A leucine on one of the helices of a bacterial HPr family phosphocarrier protein sits amid three side chains of a 94-residue minibinder. Around it lies a patch of mostly nonpolar target surface, bordered by serines and arginines. Every gain, loss or tie described here is a computational estimate, as is every structure.

Target sequence: MGPDHLDGRPAALCTSEREHSRGGDEFMAVRTAKISDPVGLHLRAASRIVQVAKRYDSEIQISYDGIQTNAKSILGLASLRARHLAPVEISAEGPDETDALDALVNLIERELGEEA

Starting binder: MSEEERRREIREYWALGKIDVSEFEEAFEKALANPEKFNESHVKLIDNMAEVAQEFFTASLAKYDDEKIKKAFRKFLKLREEFLKKAKAWRASQ

This is the structural model for those sequences.
Amino acid sequence: MGPDHLDGRPAALCTSEREHSRGGDEFMAVRTAKISDPVGLHLRAASRIVQVAKRYDSEIQISYDGIQTNAKSILGLASLRARHLAPVEISAEGPDETDALDALVNLIERELGEEA
Amino acid sequence: MSEEERRREIREYWALGKIDVSEFEEAFEKALANPEKFNESHVKLIDNMAEVAQEFFTASLAKYDDEKIKKAFRKFLKLREEFLKKAKAWRASQ
């Protein structure tokens, strides 16, 4: 669970806007993960994330430093410019959202950067 | 290495990366079609996309002297110039 959405931190800006409160009754599962790849989220690492993300039907997004992109887009992921140990936020919405988040957090925190 | 093998490696590299100028075009056009959502985060994302794509093209051309890649690179550079011009105009209008 990331930072709370309580008062006193309105600078946590887009967080409140992305909750999708009651208008559509949408809920998103969210996790934070640190990039384990020693070079960061480069093209090869992004390709591995996309390969895992495409196994799931959920819509998955990854955010870093105020930028959000589709986890199924290699170009988008590499464009986040997330470095080694950078905290990225992963959100998923769909029928397999929990499984998707578990797989991506594990990949990003433990397996990213392996070649083969 | 035969010319056929070299071309196959280029195609595999493209397939592995799945990067082409259409993703850059779509991100740019989508941002401009929704001006109420266009902001500095969108400009930063699109600029980063352009930089990553340029790194991909230059790495590919350093390995392969291929006219198809050169044509895609020239198209990419033209789109990048157009983006920079429109982003500058958008900033001036805010």
């Amino acid at each position: 669970m990331g930072p709370d959405h309580l008062d006193g931190r309105p600078a946590a800006l887009c967080t409140s806007e992305r909750e999708h409160s009651r208008g559509g009754d949408e809920f998103m599962a969210v996790r934070t993960a640190k990039i384990s790849d020693p070079v960061g989220l480069h093209l090869r690492a992004a390709s591995r994330i996309v390969q895992v993300a495409k196994r799931y039907d959920s819509e998955i997004q990854i955010s870093y430093d105020g930028i959000q992109t589709n986890a199924k887009s290699i170009l988008g992921l590499a464009s986040l410019r997330a470095r080694h140990l950078a905290p990225v936020e992963i959100s998923a919405e769909g029928p397999d959202e929990t499984d998707a988040l578990d797989a991506l957090v594990n990949l990003i925190e433990r397996e990213l950067g392996e070649e083969a | 290495m035969s010319e056929e093998e070299r071309r196959r490696e280029i195609r595999e590299y493209w397939a592995l990366g799945k990067i082409d100028v259409s993703e850059f075009e779509e991100a740019f056009e989508k941002a401009l079609a929704n001006p109420e959502k266009f902001n500095e985060s969108h400009v930063k994302l699109i600029d980063n996309m352009a930089e990553v794509a340029q790194e991909f093209f230059t790495a590919s051309l350093a390995k392969y002297d291929d006219e198809k890649i050169k044509k895609a690179f020239r198209k990419f550079l033209k789109l990048r110039e157009e983006f920079l011009k429109k982003a500058k105009a958008w900033r001036a209008s805010q």

That leucine is the target's Leu75, initially met by the binder's Glu23, Met49 and Val52. Each step below changes binder residues in the best design so far and is judged against that design.

## Step 1: Lys18

Problem: Lys18, in the binder's first helix, only grazes the target's Ile74. What does changing Lys18 to Val do?

Solution: The change is predicted to be neutral and is not kept. Valine makes no lasting contact, and the lysine probably had little to lose.

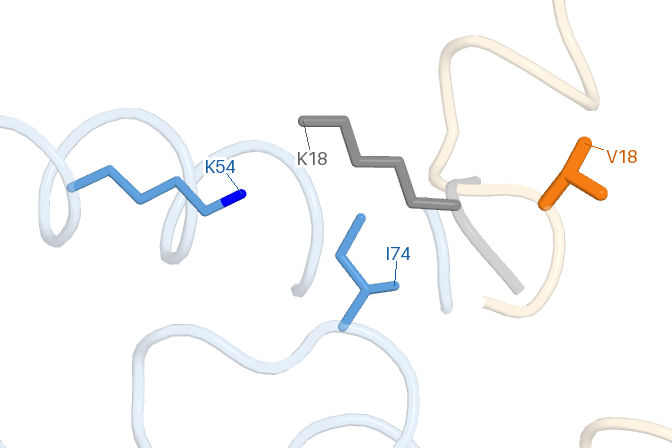
Lys18 to Val near the target's Lys54 and Ile74, with the old side chain gray, the new one orange and target residues blue. Here and below, any dashes link polar atoms that lie close in one sampled model; the text counts only contacts that most of the models share.

## Step 2: Ser41 and Val52

Problem: In the second helix, Ser41 brushes the target's Gly66 and Ile67, while Val52 nestles against Leu43, Leu75 and Ala78. What follows from Ser41 to Val with Val52 to Gln?

Solution: The pair is predicted to be strongly deleterious and is dropped. No reliable binding arrangement emerges. A polar amide may suit that greasy patch poorly, though either change could be responsible.

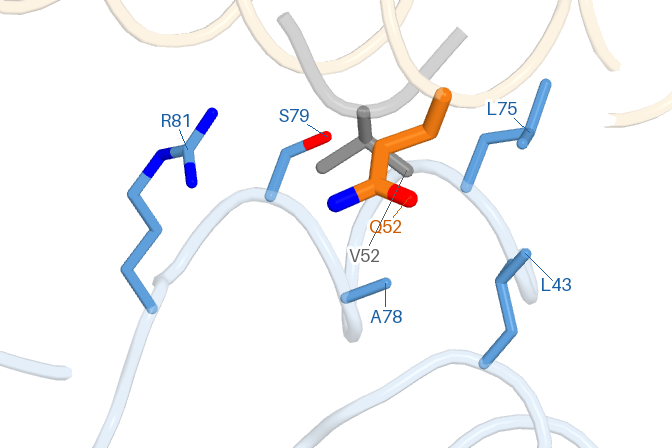
Val52 to Gln beside the target's Leu43, Leu75, Ala78, Ser79 and Arg81.

## Step 3: Gly17 and Ala53

Problem: Gly17, in the first helix, has no regular partner, and Ala53, in the second, just reaches the target's Leu75. How do Gly17 to Ile and Ala53 to Val fare?

Solution: This design is predicted to bind more tightly, and both changes carry forward. Ile17 meets Leu43 and Val53 rests on Leu75, plausibly burying more nonpolar surface. The binder also repositions, bringing its Glu9 and Tyr13 to the target's Arg44, so the credit cannot be divided.

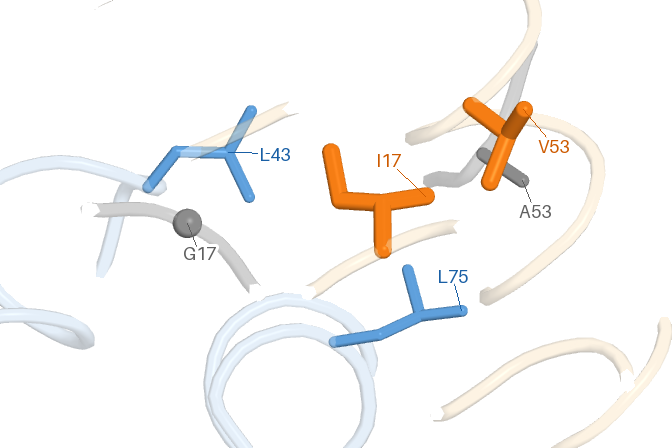
Gly17 to Ile and Ala53 to Val by the target's Leu43 and Leu75, with the old binder overlaid on the new pose.

## Step 4: Glu51

Problem: Glu51, in the second helix, forms a salt bridge with the target's Arg81. What about Glu51 to Arg?

Solution: The reversal is predicted to weaken binding and is discarded. Arg51 hardly contacts Arg81, probably because like charges have replaced an attracting pair.

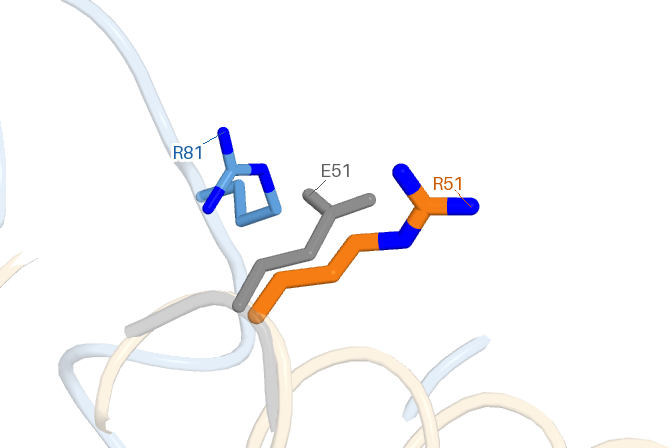
Glu51 to Arg opposite the target's Arg81.

## Step 5: Glu9 and Ser41

Problem: Glu9, in the first helix, has a salt bridge to the target's Arg44, and Ser41 skims Gly66 and Ile67. What comes of Glu9 to Tyr with Ser41 to Leu?

Solution: Together they are predicted to destabilize the complex, so neither stays. Leu41 leans on Gly66, but uncharged Tyr9 only grazes Arg44, and the binder's Lys44 loses a hydrogen bond to the Asp65 backbone. The added packing may not repay those losses.

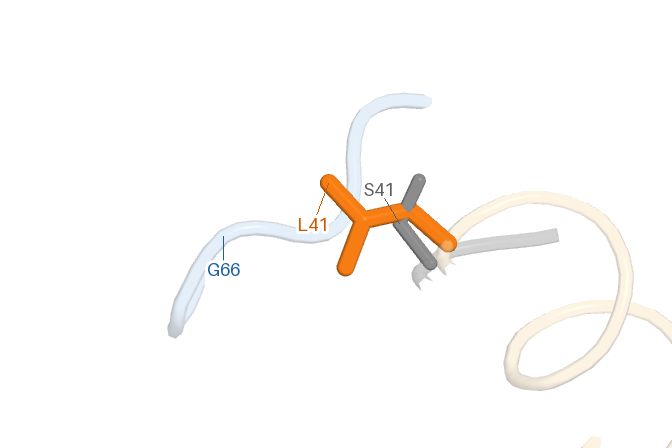
Ser41 to Leu next to the target's Gly66.

## Step 6: Glu9 and Leu45

Problem: Glu9 pairs with the target's Arg44, and Leu45, in the second helix, lies against Ile67. What is the effect of Glu9 to Asp with Leu45 to Asn?

Solution: The variant is predicted to bind more weakly and is set aside. Asp9 no longer holds Arg44, Asn45 scarcely reaches Ile67 and Ser79, and the binder moves. Shorter reach, lost hydrophobic packing or both could explain it.

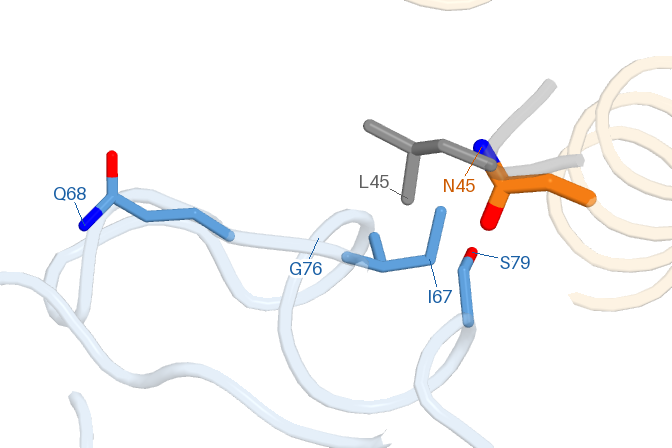
Leu45 to Asn among the target's Ile67, Gln68, Gly76 and Ser79.

## Step 7: Lys44

Problem: The binder's Lys44, in the second helix, lies along the target's Ile67 and engages Asp65 through a salt bridge and a backbone hydrogen bond. What does Lys44 to Glu do?

Solution: It is predicted to weaken binding severely and is not kept. The complex has no dependable modelled structure. Repulsion from Asp65 is one possible contributor.

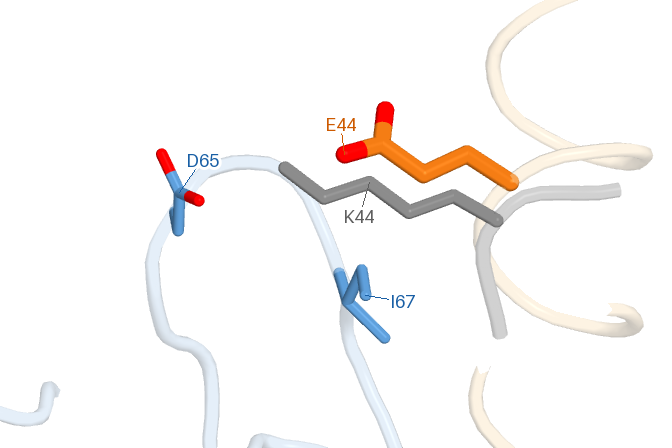
Lys44 to Glu, overlaid on the earlier pose, near the target's Asp65 and Ile67.

## Step 8: Lys44 again

Problem: With the same lysine contacting the target's Asp65 and Ile67, how does Lys44 to Phe fare?

Solution: This too is predicted to be strongly deleterious, and it is dropped without a convincing pose. Phenylalanine is uncharged, so repulsion cannot explain both results. Losing the lysine's own interactions could.

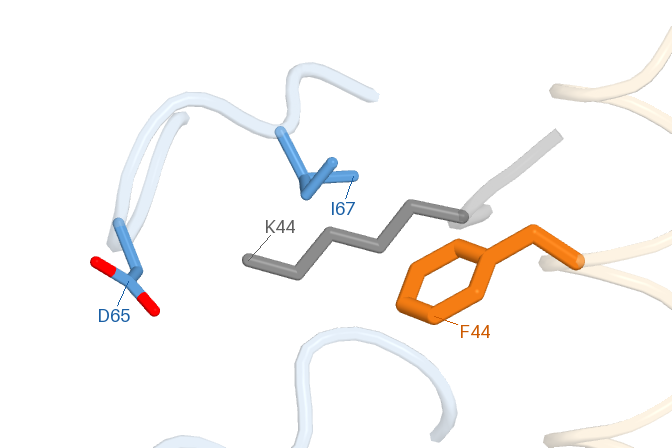
Lys44 to Phe by the target's Asp65 and Ile67.

## Step 9: Glu9 and Lys44

Problem: Glu9 and Lys44 form salt bridges with the target's Arg44 and Asp65, respectively. What follows from Glu9 to Trp with Lys44 to Gly?

Solution: The pair is predicted to destabilize the complex greatly, and the lysine stays. Again the binder cannot be placed reliably. Trp9 may contribute, but all three replacements at position 44 remove a long, positive side chain.

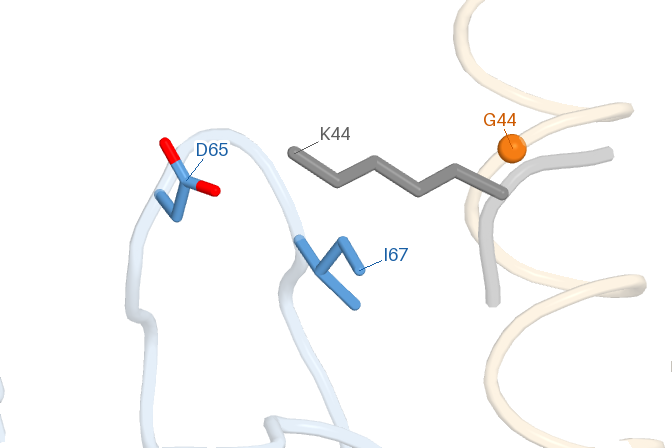
Lys44 to Gly, overlaid on the earlier pose, near the target's Asp65 and Ile67.

## Step 10: Met1 and Val52

Problem: Met1, at the binder's tip, brushes the target's Arg44, while Val52 touches Leu43, Leu75, Ala78 and Arg81. What about Met1 to Tyr with Val52 to Leu?

Solution: The result is predicted to bind more weakly and is discarded. Tyr1 finds no partner, and Leu52 keeps Leu75 and Ala78 but trades Leu43 and Arg81 for Ser79. The binder moves and its first helix loses contacts, perhaps because leucine is too bulky here, though Tyr1 may share the blame.

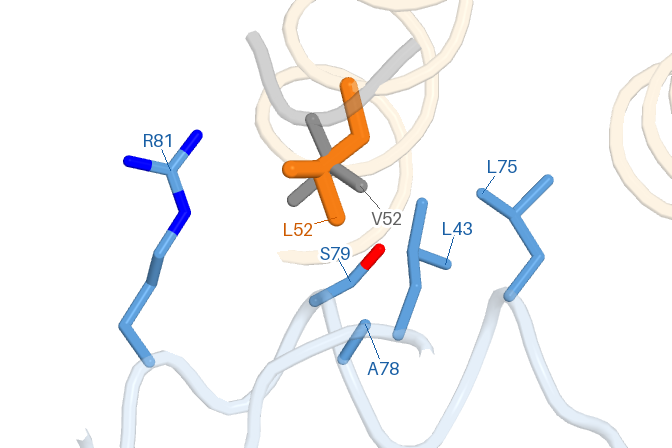
Val52 to Leu amid the target's Leu43, Leu75, Ala78, Ser79 and Arg81.

## Step 11: Ala31

Problem: Ala31, in the first helix, has no regular contact with the target. What does Ala31 to Phe do?

Solution: It is predicted to strengthen binding and joins the best design so far. Phe31 also stays clear of the target, yet the binder resettles. Its Glu23 gains a hydrogen bond to Ser73 and contact with Leu75, while Glu9 and Tyr13 let go of Arg44. The ring may act indirectly, through the binder's own packing.

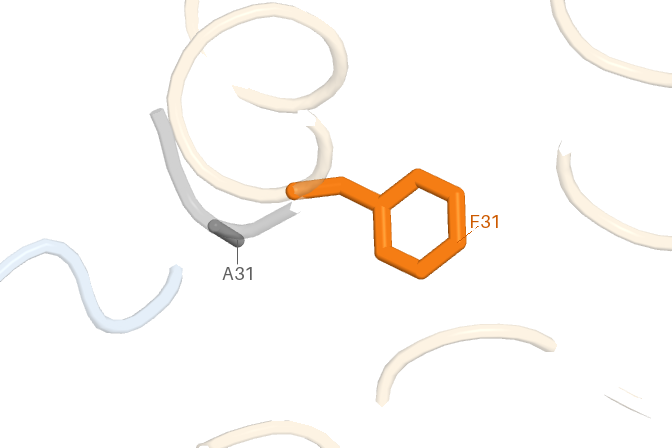
Ala31 to Phe, with the old binder overlaid on the new pose and no target residue close enough to draw.

## Step 12: Phe83

Problem: Phe83, in the third helix, lies away from the target. How does Phe83 to Tyr fare?

Solution: The added hydroxyl is predicted to be beneficial and is retained. Tyr83 does not reach the target either. The binder's Glu23 gains packing against Ser73, but the contacts do not explain how.

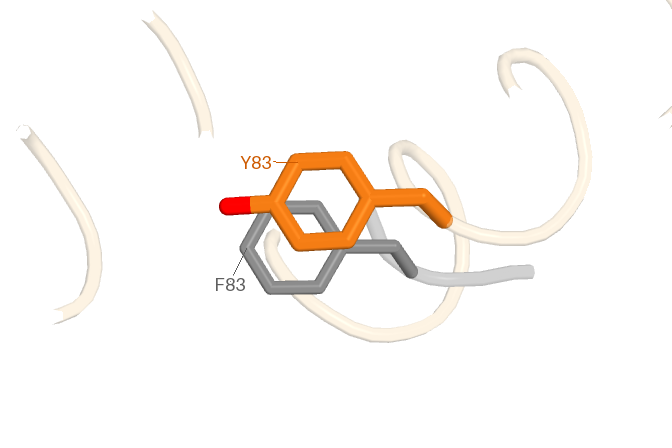
Phe83 to Tyr, with no target residue close enough to draw.

## Step 13: Phe38

Problem: Phe38, in a binder loop, makes no lasting target contact. What comes of Phe38 to Asp?

Solution: The variant is predicted to bind far more weakly and is dropped. Asp38 has no partner either, but the binder reorients, gaining some contacts while its Asp20 leaves Leu43 and its Leu45 leaves Thr69. The ring may have supported the binder's fold.

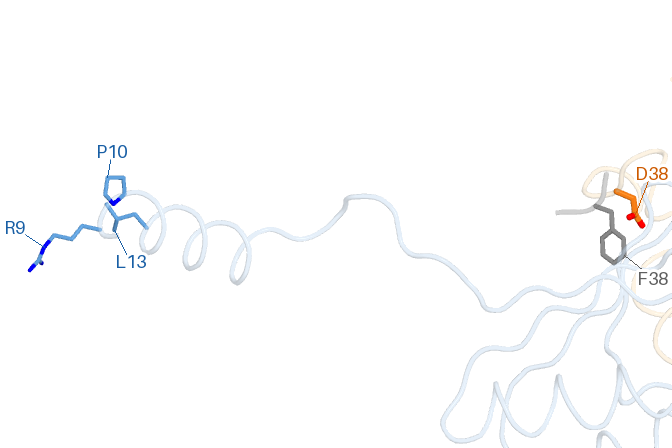
Phe38 to Asp near the target's Arg9, Pro10 and Leu13.

## Step 14: Ile17 and Asp20

Problem: In the first helix, Ile17 has by now lost its target contact, and Asp20 lies against the target's Leu43 and Leu75. What follows from Ile17 to Ala with Asp20 to Asn?

Solution: The pair is predicted to stabilize the complex, and both carry forward. Ala17 has no partner and Asn20 keeps only Leu43, while the binder's Ile19 reaches Ile74 and its Val52 reaches Ser79. Removing a charge beside leucines may help, though neither change is tested alone.

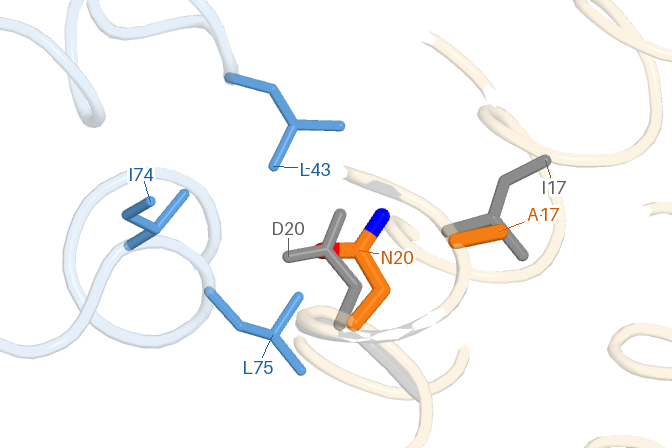
Asp20 to Asn and Ile17 to Ala by the target's Leu43, Ile74 and Leu75.

## Step 15: Phe24

Problem: Phe24, in the first helix, only skims the target's Leu75. What does Phe24 to Leu do?

Solution: It is predicted to be highly deleterious and is not kept. Leu24 skims Leu75 too, but the binder slips, and its Ile19 and Glu23 lose contacts with Ile74. The aromatic ring may help position this helix.

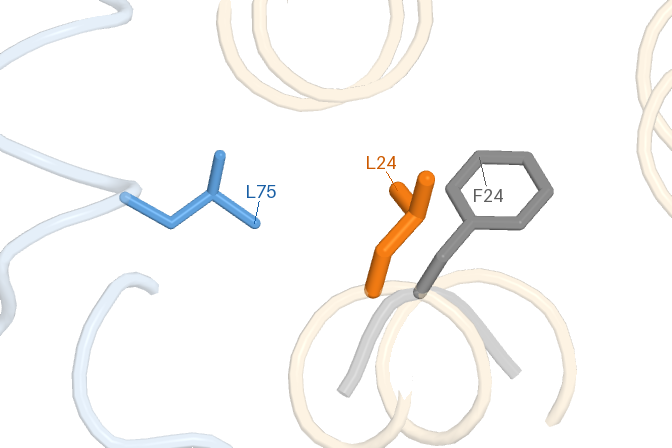
Phe24 to Leu near the target's Leu75, with the old binder overlaid on the new pose.

## Step 16: Glu23

Problem: Glu23 lies against the target's Ser73 and Leu75, hydrogen bonding to Ser73 and the backbone of Ile74 and Leu75. What about Glu23 to Phe?

Solution: The change is predicted to weaken binding sharply and is discarded. Phe23 still touches Ser73 and Leu75, but the hydrogen bonds vanish. The carboxylate probably caps exposed backbone NH groups at the start of the target helix, which a phenyl ring cannot do.

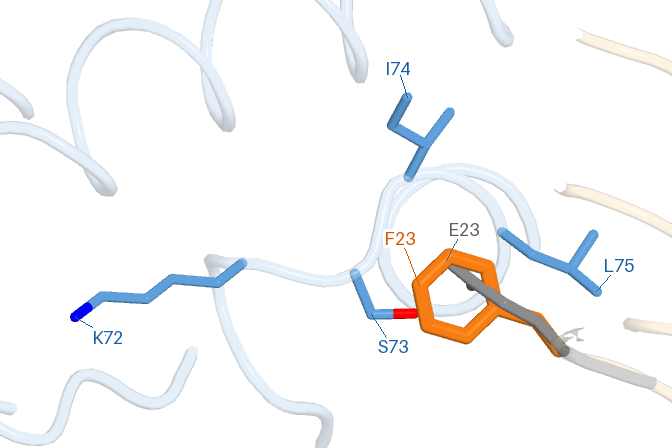
Glu23 to Phe by the target's Lys72, Ser73, Ile74 and Leu75, with the old binder overlaid on the new pose.

## Step 17: Phe24 again

Problem: Given the ring's light contact with the target's Leu75, how does Phe24 to Met fare?

Solution: This design is predicted to bind more weakly and is set aside. Met24 meets Leu75 more fully, and the binder gains contacts with Pro10 and Ala11, although its Leu45 leaves Thr69. As with leucine, the missing ring may cost internal support.

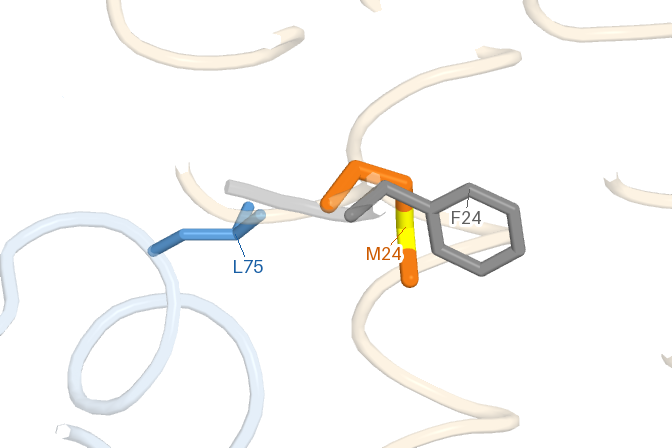
Phe24 to Met near the target's Leu75, with the old binder overlaid on the new pose.

## Step 18: Tyr83

Problem: Tyr83 sits away from the target. What happens on changing Tyr83 to Phe, its original identity?

Solution: The reversal is predicted to be neutral, so tyrosine stays. Phe83 makes no contact either, and the hydroxyl's earlier benefit looks uncertain or dependent on context.

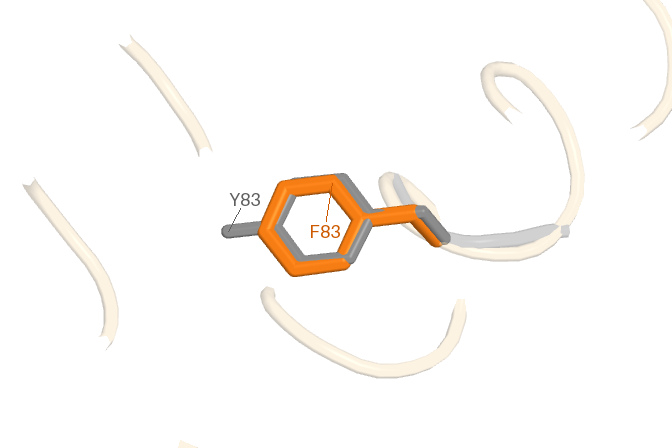
Tyr83 to Phe, with the old binder overlaid on the new pose and no target residue close enough to draw.

## What this target wants

The best design overall comes from step 14 and is predicted to bind far more tightly than the start. It carries Gly17 to Ala, Asp20 to Asn, Ala31 to Phe, Ala53 to Val and Phe83 to Tyr.

Final binder: MSEEERRREIREYWALAKINVSEFEEAFEKFLANPEKFNESHVKLIDNMAEVVQEFFTASLAKYDDEKIKKAFRKFLKLREEYLKKAKAWRASQ

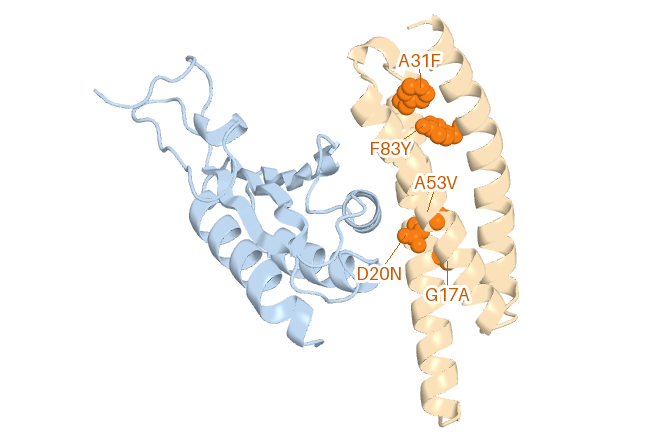
The final complex, with the target pale blue, the binder pale orange and side chains that differ from the start as orange spheres.

The predictions favor a nonpolar center. The binder's Met49, Val52, Val53 and Phe56 cover the target's Leu43, Leu75 and Ala78, with Ile19 on Ile74 and Leu45 on Ile67, Thr69 and Ser79. Around this center, they favor polar partners: Glu23 for the target's Ser73 and the backbone just after it, Asn48 for the Ser79 backbone, Glu51 and Glu55 for Arg81, and Glu12 for Arg44. Lysine is the preferred residue at binder position 44, although its Asp65 bonds are absent from the final model. Aromatic rings at 24, 31 and 38 appear to help from behind the interface.

The predictions argue against a positive charge facing Arg81, losing Glu23's hydrogen bonds, or replacing Lys44, Phe24 or Phe38. More tentatively, since they were tried only in pairs, they disfavor polar residues at binder positions 45 and 52 and extra bulk at 52.